# Fitting a nanobody to the loops and helix of a hydrophobin

How do you grip a surface that offers so little grease? Our site on this hydrophobin from Hymenoscyphus is largely glycines, polar side chains and charges, spread over loops, a helix and a bit of strand. Water suits such groups well, and a binder has to compete with it.

Here is the target: MKHTIFLITTLAAWASASKQYCNTGTDGDGSCEKQGWNTFCCMNNPNEPDFQITRTVLDTSNAPNGFDNCGPGNNGKVSCCDPKEK

And here is our starting nanobody: QVQLVESGGGSVQAGGSLRLSCAASGYTSYINIYGWFRQAPGKEREGVAALNRYLGSTYYADSVKGRFTVSLDNAKNTVYLQMNSLKPEDTALYYCAAVQGGIEPTLDEEDYDYWGQGTQVTVSA

Backbone model:
């Protein structure tokens, strides 16, 4: 009798650290800061005047009111970034 | 930008107590860690106490453990250093400092992003 060996491969989903266009900061619920980061509003739009800082988004978060959108037209996402990223 | 202003310094006899205050202003929600440093005449500046405002953890220099307590009033954006059982060796210019981001309360001054101007503490024998 042939033994069939099933290889179970788990692919660790790498969190894709994507760069986005962020403001200078926004209020959050403190969850970013508890991870040693800060809270920013970030979007994919390079043409928004107050969103000129390119940052790596490390996690998502919420505003103090519990919503996760921010910025003009609610087109931004409340995001955790390392304030000391170069 | 963040500004830090210390107050509460003065002269006291050995064995006495003082409470220093550090009023933080500007965008203080970005400050994760507050620290107190001191510099005696002719010595290098040294870390005294630090606090993570979001996790509540603290760290103290061995020379002040059990005598000094760092605390925070979030509503007033004010950090305190309660100094008890003061000794002449505690005589120094005391600085408040702050770190943007980070987790560990640190006494390494090179980690600190913002600095106050200092308040003088003088402990006489």
């Amino acid at each position: 009798m042939k033994h069939t060996i099933f290889l179970i491969t788990t692919l660790a989903a790498w969190a894709s650290a994507s760069k986005q266009y962020c403001n200078t900061g926004t209020d959050g619920d403190g969850s970013c800061e508890k991870q040693g980061w800060n809270t920013f509003c970030c979007m994919n739009n390079p043409n928004e005047p107050d969103f000129q800082i390119t940052r790596t988004v490390l996690d998502t978060s919420n505003a103090p009111n519990g919503f996760d959108n921010c910025g003009p037209g609610n087109n931004g996402k409340v995001s955790c970034c390392d304030p000391k990223e170069k | 930008q963040v500004q830090l202003v210390e107050s509460g310094g003065g002269s006291v006899q050995a064995g006495g107590s003082l409470r220093l205050s550090c009023a933080a202003s500007g965008y203080t929600s970005y400050i994760n860690i507050y620290g107190w440093f001191r510099q005696a005449p002719g010595k290098e500046r040294e870390g005294v106490a630090a606090l993570n405002r979001y996790l509540g953890s603290t760290y103290y220099a061995d020379s002040v453990k059990g005598r000094f307590t760092v605390s925070l009033d979030n509503a007033k954006n004010t950090v305190y250093l309660q100094m008890n059982s003061l000794k002449p060796e505690d005589t120094a210019l005391y600085y408040c400092a702050a770190v943007q981001g980070g987790i560990e309360p640190t006494l390494d001054e090179e980690d600190y992003d913002y600095w106050g101007q200092g308040t003088q503490v003088t402990v006489s024998a």

We number each chain sequentially, without an antibody numbering scheme. All the structures and binding effects you will meet are computed, and none is measured.

At the start, the binder's CDR1 loop meets target G25, T26, E33 and N38. CDR2 rests against target G30, E33 and K34, while CDR3 reaches Q35, G36, P83 and K84. We compare each variant with the current lead, the best design so far.

## Y27I+S29Y

With Y27I+S29Y in CDR1, the modelled interaction gets stronger. Binder position 27 has no steady contact before or after. S29 only grazes target D27 and E33, whereas Y29 lies against G25, T26 and D27 and hydrogen-bonds to the G25 backbone. A flat ring plausibly suits this exposed loop, although the swaps arrive together and we cannot yet divide the credit. This variant becomes the current lead.

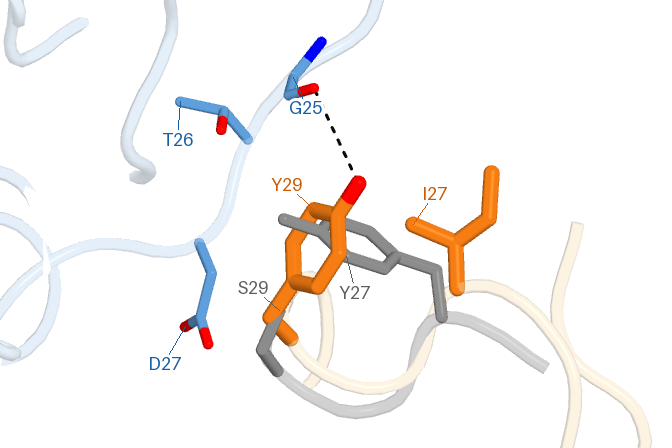
S29Y and Y27I beside target G25, T26 and D27, with old side chains gray, new ones orange and target residues blue. Each close-up shows one of several predicted models, with close polar atoms joined by dashes; the text counts only contacts that most of the models share.

## D113G

D113G weakens the modelled interaction. In CDR3, D113 forms a salt bridge with target K84, and glycine makes no steady contact. Binder Q100 also loses its backbone hydrogen bond to K84, and Y29 lets go of G25. Binder Y54 picks up K34, but the charge pair appears to be worth more. We keep D113.

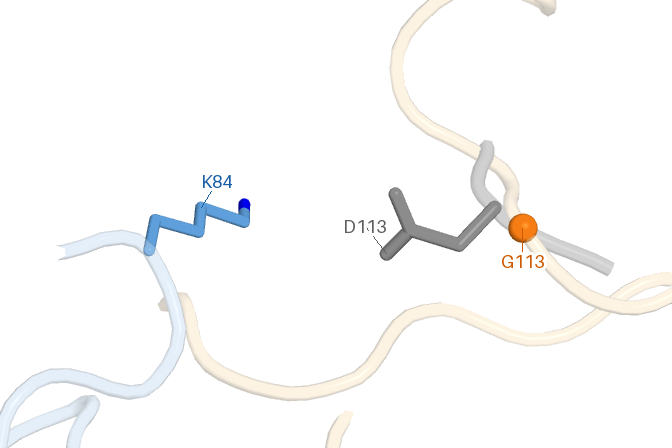
D113G with target K84.

## Y29G

The modelled interaction gets weaker with Y29G. The ring's packing along target G25, T26 and D27 disappears with its hydrogen bond, and glycine merely brushes E33 and N38. Next door, binder Y30 gains contacts with T26, N38 and T39, apparently too little to compensate. Y29 stays.

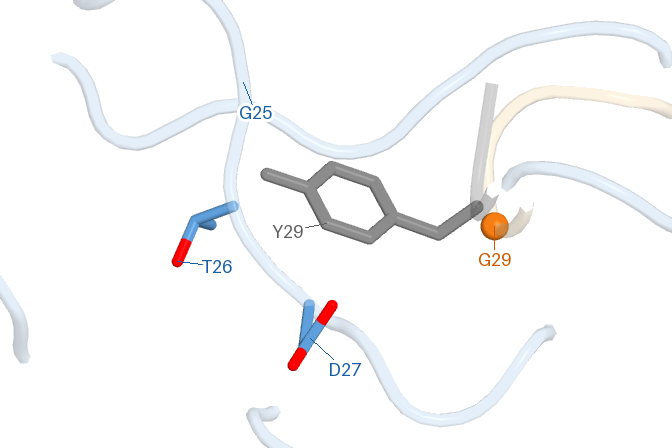
Y29G alongside target G25, T26 and D27.

## Y30W

Y30W leaves the modelled interaction about where it was. In the current lead, this CDR1 tyrosine packs against target T24 and hydrogen-bonds to its backbone, while its own backbone bonds to N38. Tryptophan keeps both bonds but loses the packing, which suggests that packing matters little. The lead is unchanged.

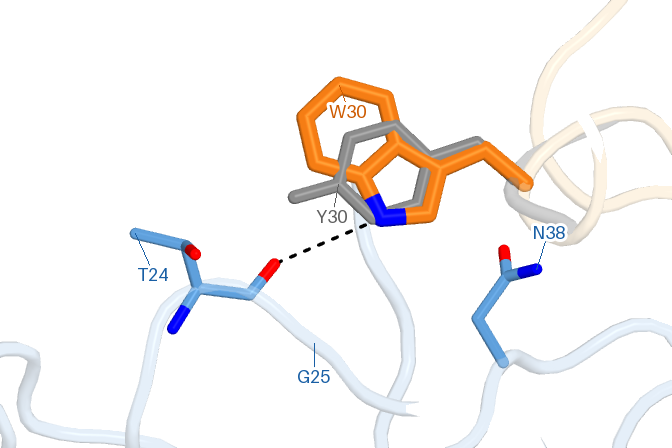
Y30W near target T24, G25 and N38.

## Q100V

For Q100V, in CDR3, the modelled interaction is weaker. Valine touches target P83 and keeps the backbone hydrogen bond to K84, just as glutamine does, so the local contacts do not explain the result. Farther off, binder Y29 loses its hold on G25 and Y30 bonds there instead. We do not take the valine forward.

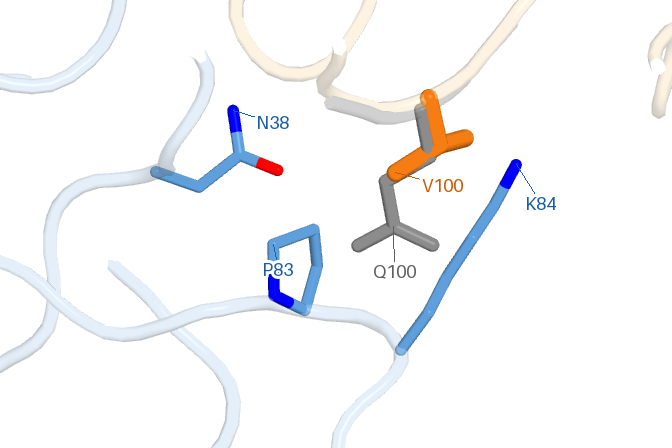
Q100V with target N38, P83 and K84.

## Y29V+Y54S

Combine Y29V+Y54S, and the modelled interaction becomes far weaker. The binder gives up two rings: Y29 on the target's G25 to D27 loop, and Y54, in CDR2, on G30 and E33. No reliable placement emerges, so we cannot describe new contacts. Smaller side chains probably cover less of both patches, but we cannot apportion the loss. Both tyrosines remain.

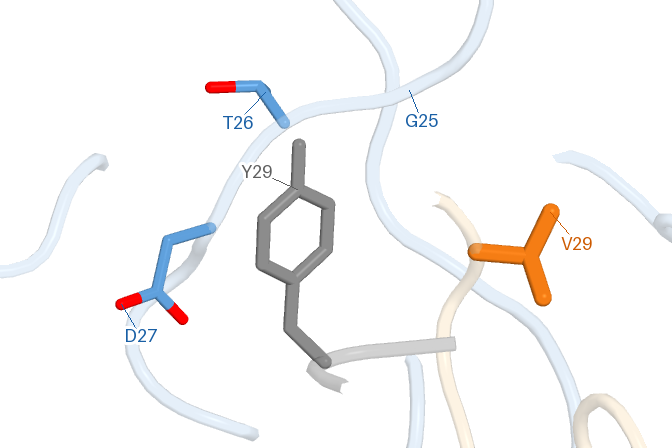
Y29V laid onto the earlier design's pose, by target G25, T26 and D27.

## Y29A+N32I

Y29A+N32I weakens the modelled interaction sharply. Alanine removes the ring from the target loop. Binder N32, in CDR1, packs against target E33 and hydrogen-bonds to N38 and the W37 backbone, and an isoleucine side chain cannot form such bonds. The complex is too uncertain to read, and either swap could contribute. We keep neither.

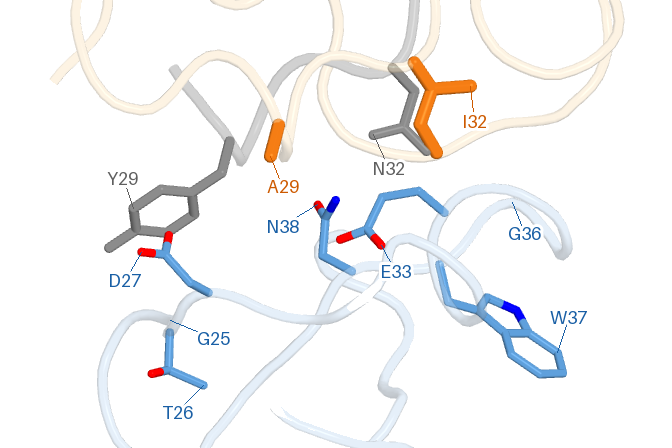
N32I and Y29A with target G25, T26, D27, E33, G36, W37 and N38.

## Y29F

Y29F gives a weaker modelled interaction. Phenylalanine still covers target G25, T26 and D27, but without a hydroxyl it loses the hydrogen bond to the G25 backbone, which binder Y30 now takes up. We can infer that tyrosine's polar tip adds something beyond the ring, and we keep it.

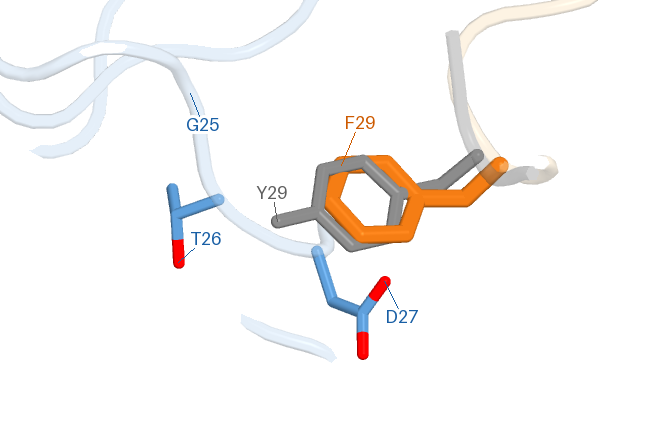
Y29F against target G25, T26 and D27.

## Y54W+D111A

The modelled interaction is much weaker for Y54W+D111A. Tryptophan keeps target G30 and E33 and adds K34. In CDR3, position 111 only grazes K84, whether aspartate or alanine. Elsewhere, binder Y30 gains packing on N38, but Y29 loses G25 and N32 loses its bond to W37. The larger ring may shift the binder, or the missing charge may matter; this pair cannot tell us. Both swaps are dropped.

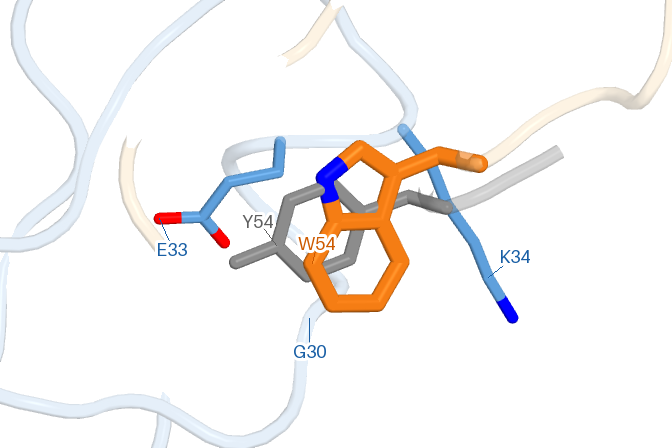
Y54W beside target G30, E33 and K34.

## D111E

D111E makes no real difference to the modelled interaction. Glutamate keeps the negative charge and reaches farther, yet it too hardly meets target K84. This peripheral position seems to accept either acid, and the current lead retains D111.

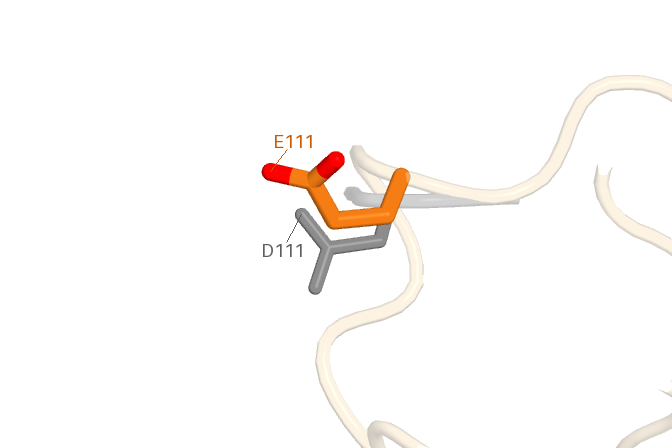
D111E, with no target residue close enough to be drawn.

## Y54K+I103L

With Y54K+I103L, the modelled interaction weakens greatly. Binder Y54 rests on target G30 and E33, and I103, in CDR3, on Q35 and G36. Lysine might pair with E33, but it lacks a flat face and brings positive charge near K34. Leucine branches at a different point from isoleucine. Without a trustworthy pose, these remain possibilities, and we set both swaps aside.

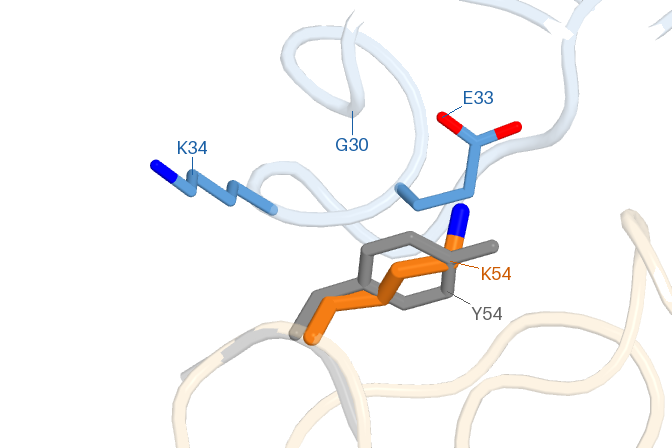
Y54K laid onto the earlier design's pose, near target G30, E33 and K34.

## Y29E

Under Y29E, the modelled interaction weakens. The ring's contacts vanish, and a negative charge now sits close to target D27, where we would expect repulsion. Binder Y30 and Q100 find extra contacts, including with N38, while N32 loses its bond to W37. We stay with tyrosine.

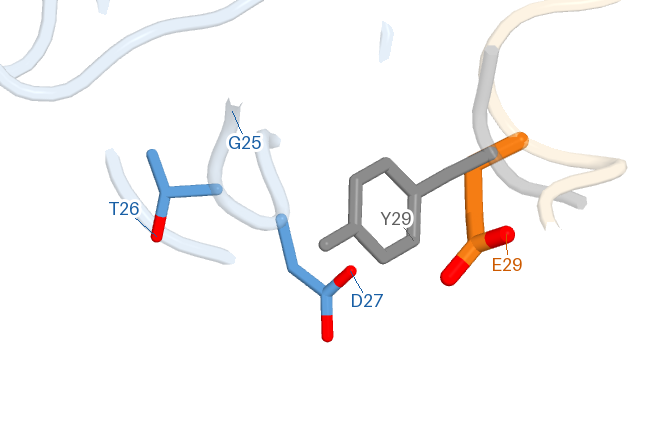
Y29E next to target G25, T26 and D27.

## Y30S

Y30S strengthens the modelled interaction. Serine gives up both the packing and the hydrogen bond at target T24, keeping only the backbone bond to N38. Contacts alone do not explain the gain. Since tryptophan changes little and serine helps, perhaps either large ring costs something in fit while the backbone does the useful work. The current lead now carries S30.

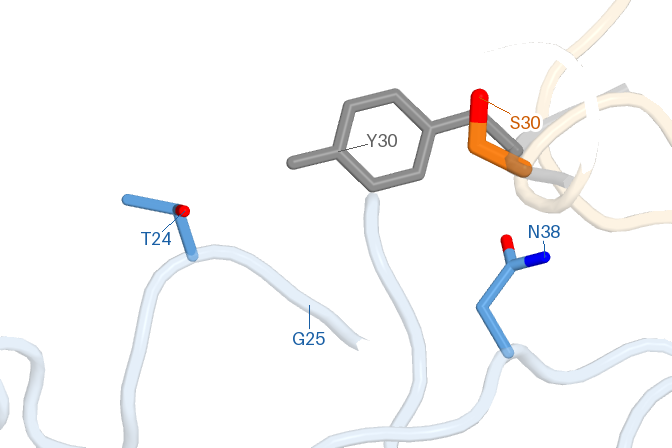
Y30S with target T24, G25 and N38.

## Q100N

The modelled interaction gets stronger with Q100N. In the current lead, Q100 simply packs against target P83, and asparagine does the same, so no new contact accounts for this. With valine doing worse earlier, a short polar side chain may fit this part of CDR3 best. We carry N100 forward.

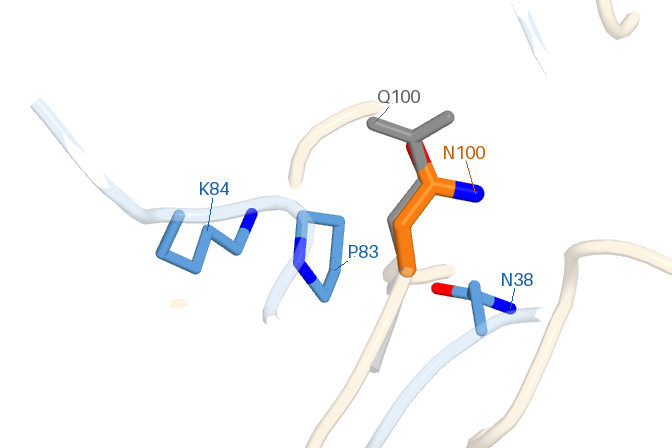
Q100N near target N38, P83 and K84.

## I27Y

Restoring the starting residue with I27Y leaves the modelled interaction essentially level. Isoleucine has no steady contact, whereas tyrosine now packs against target G25 and T26 and hydrogen-bonds to the T26 and D27 backbones and the D27 side chain. Binder Y29 moves from T26 toward G28 and G30, and N32 stops packing against E33. These gains and losses may cancel. The result also suggests that S29Y drove the gain from our first pair. We keep I27.

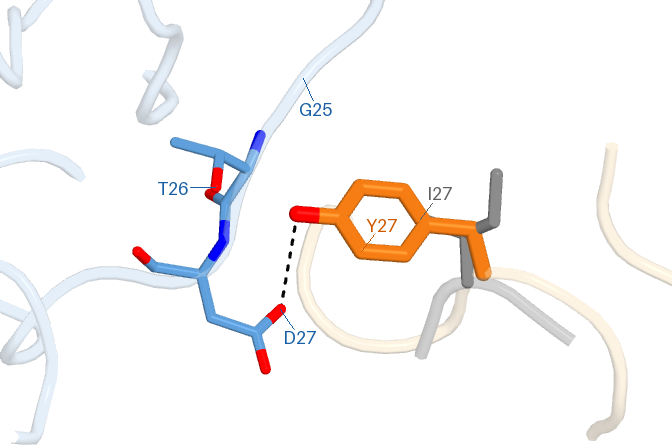
I27Y beside target G25, T26 and D27.

## N32H

N32H makes the modelled interaction far weaker. In the current lead, binder N32 packs against target E33 and hydrogen-bonds to N38 and to the backbones of E33 and W37. Histidine leaves us with no dependable pose. It can form hydrogen bonds too, but its bulkier ring probably cannot reproduce the small amide's geometry. N32 stays.

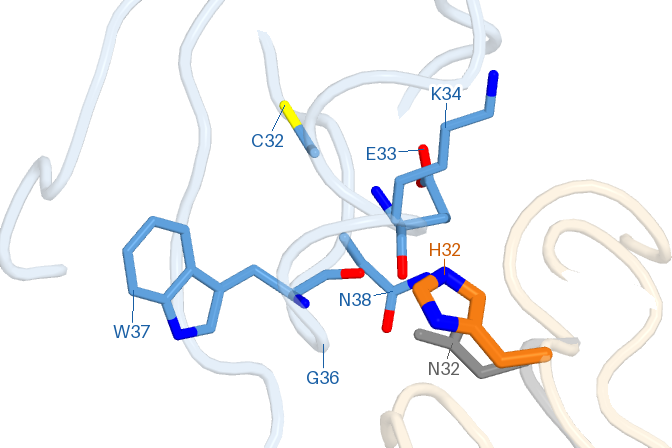
N32H laid onto the earlier design's pose, among target C32, E33, K34, G36, W37 and N38.

## What this target wants

Our best design carries Y27I+S29Y+Y30S+Q100N. Its modelled interaction is far stronger than the start's, and its interface is predicted with confidence.

Here is its sequence: QVQLVESGGGSVQAGGSLRLSCAASGITYSINIYGWFRQAPGKEREGVAALNRYLGSTYYADSVKGRFTVSLDNAKNTVYLQMNSLKPEDTALYYCAAVNGGIEPTLDEEDYDYWGQGTQVTVSA

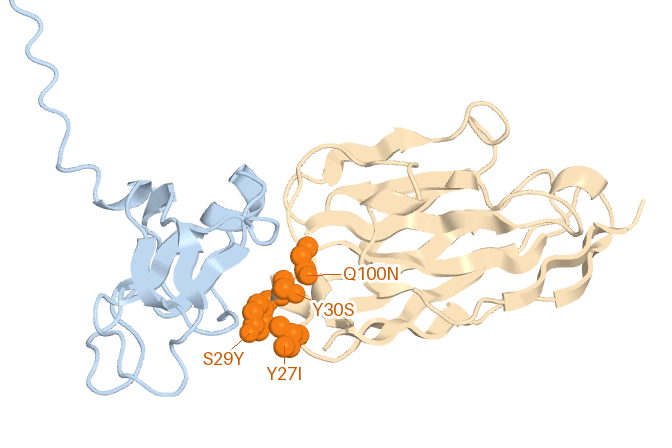
The whole final complex, target pale blue and binder pale orange, with side chains that differ from the start as orange spheres.

In CDR1, the predictions favor tyrosine at binder position 29, lying on target T26 and D27. It beats phenylalanine, although its hydrogen bond to G25 is absent from the final model. They favor a small serine at 30, whose backbone bonds to N38, and asparagine at 32, bonding to E33, W37 and N38.

In CDR2, binder Y54 covers target G30, E33 and K34, with L55 also against K34. In CDR3, the predictions favor a short amide at 100 beside P83 and an acid at 113 paired with K84. The backbones of binder G101 and G102 bond to N38 and G36, and I103 rests on Q35 and G36. Keeping Y54 and I103 is prudent, though they are only ever changed in pairs of swaps.

The predictions argue against stripping the ring from 29 or placing an acid there near target D27, against histidine at 32 or valine at 100, and against breaking the K84 salt bridge. They favor side chains that fit this polar surface closely, and extra contacts alone do not guarantee that.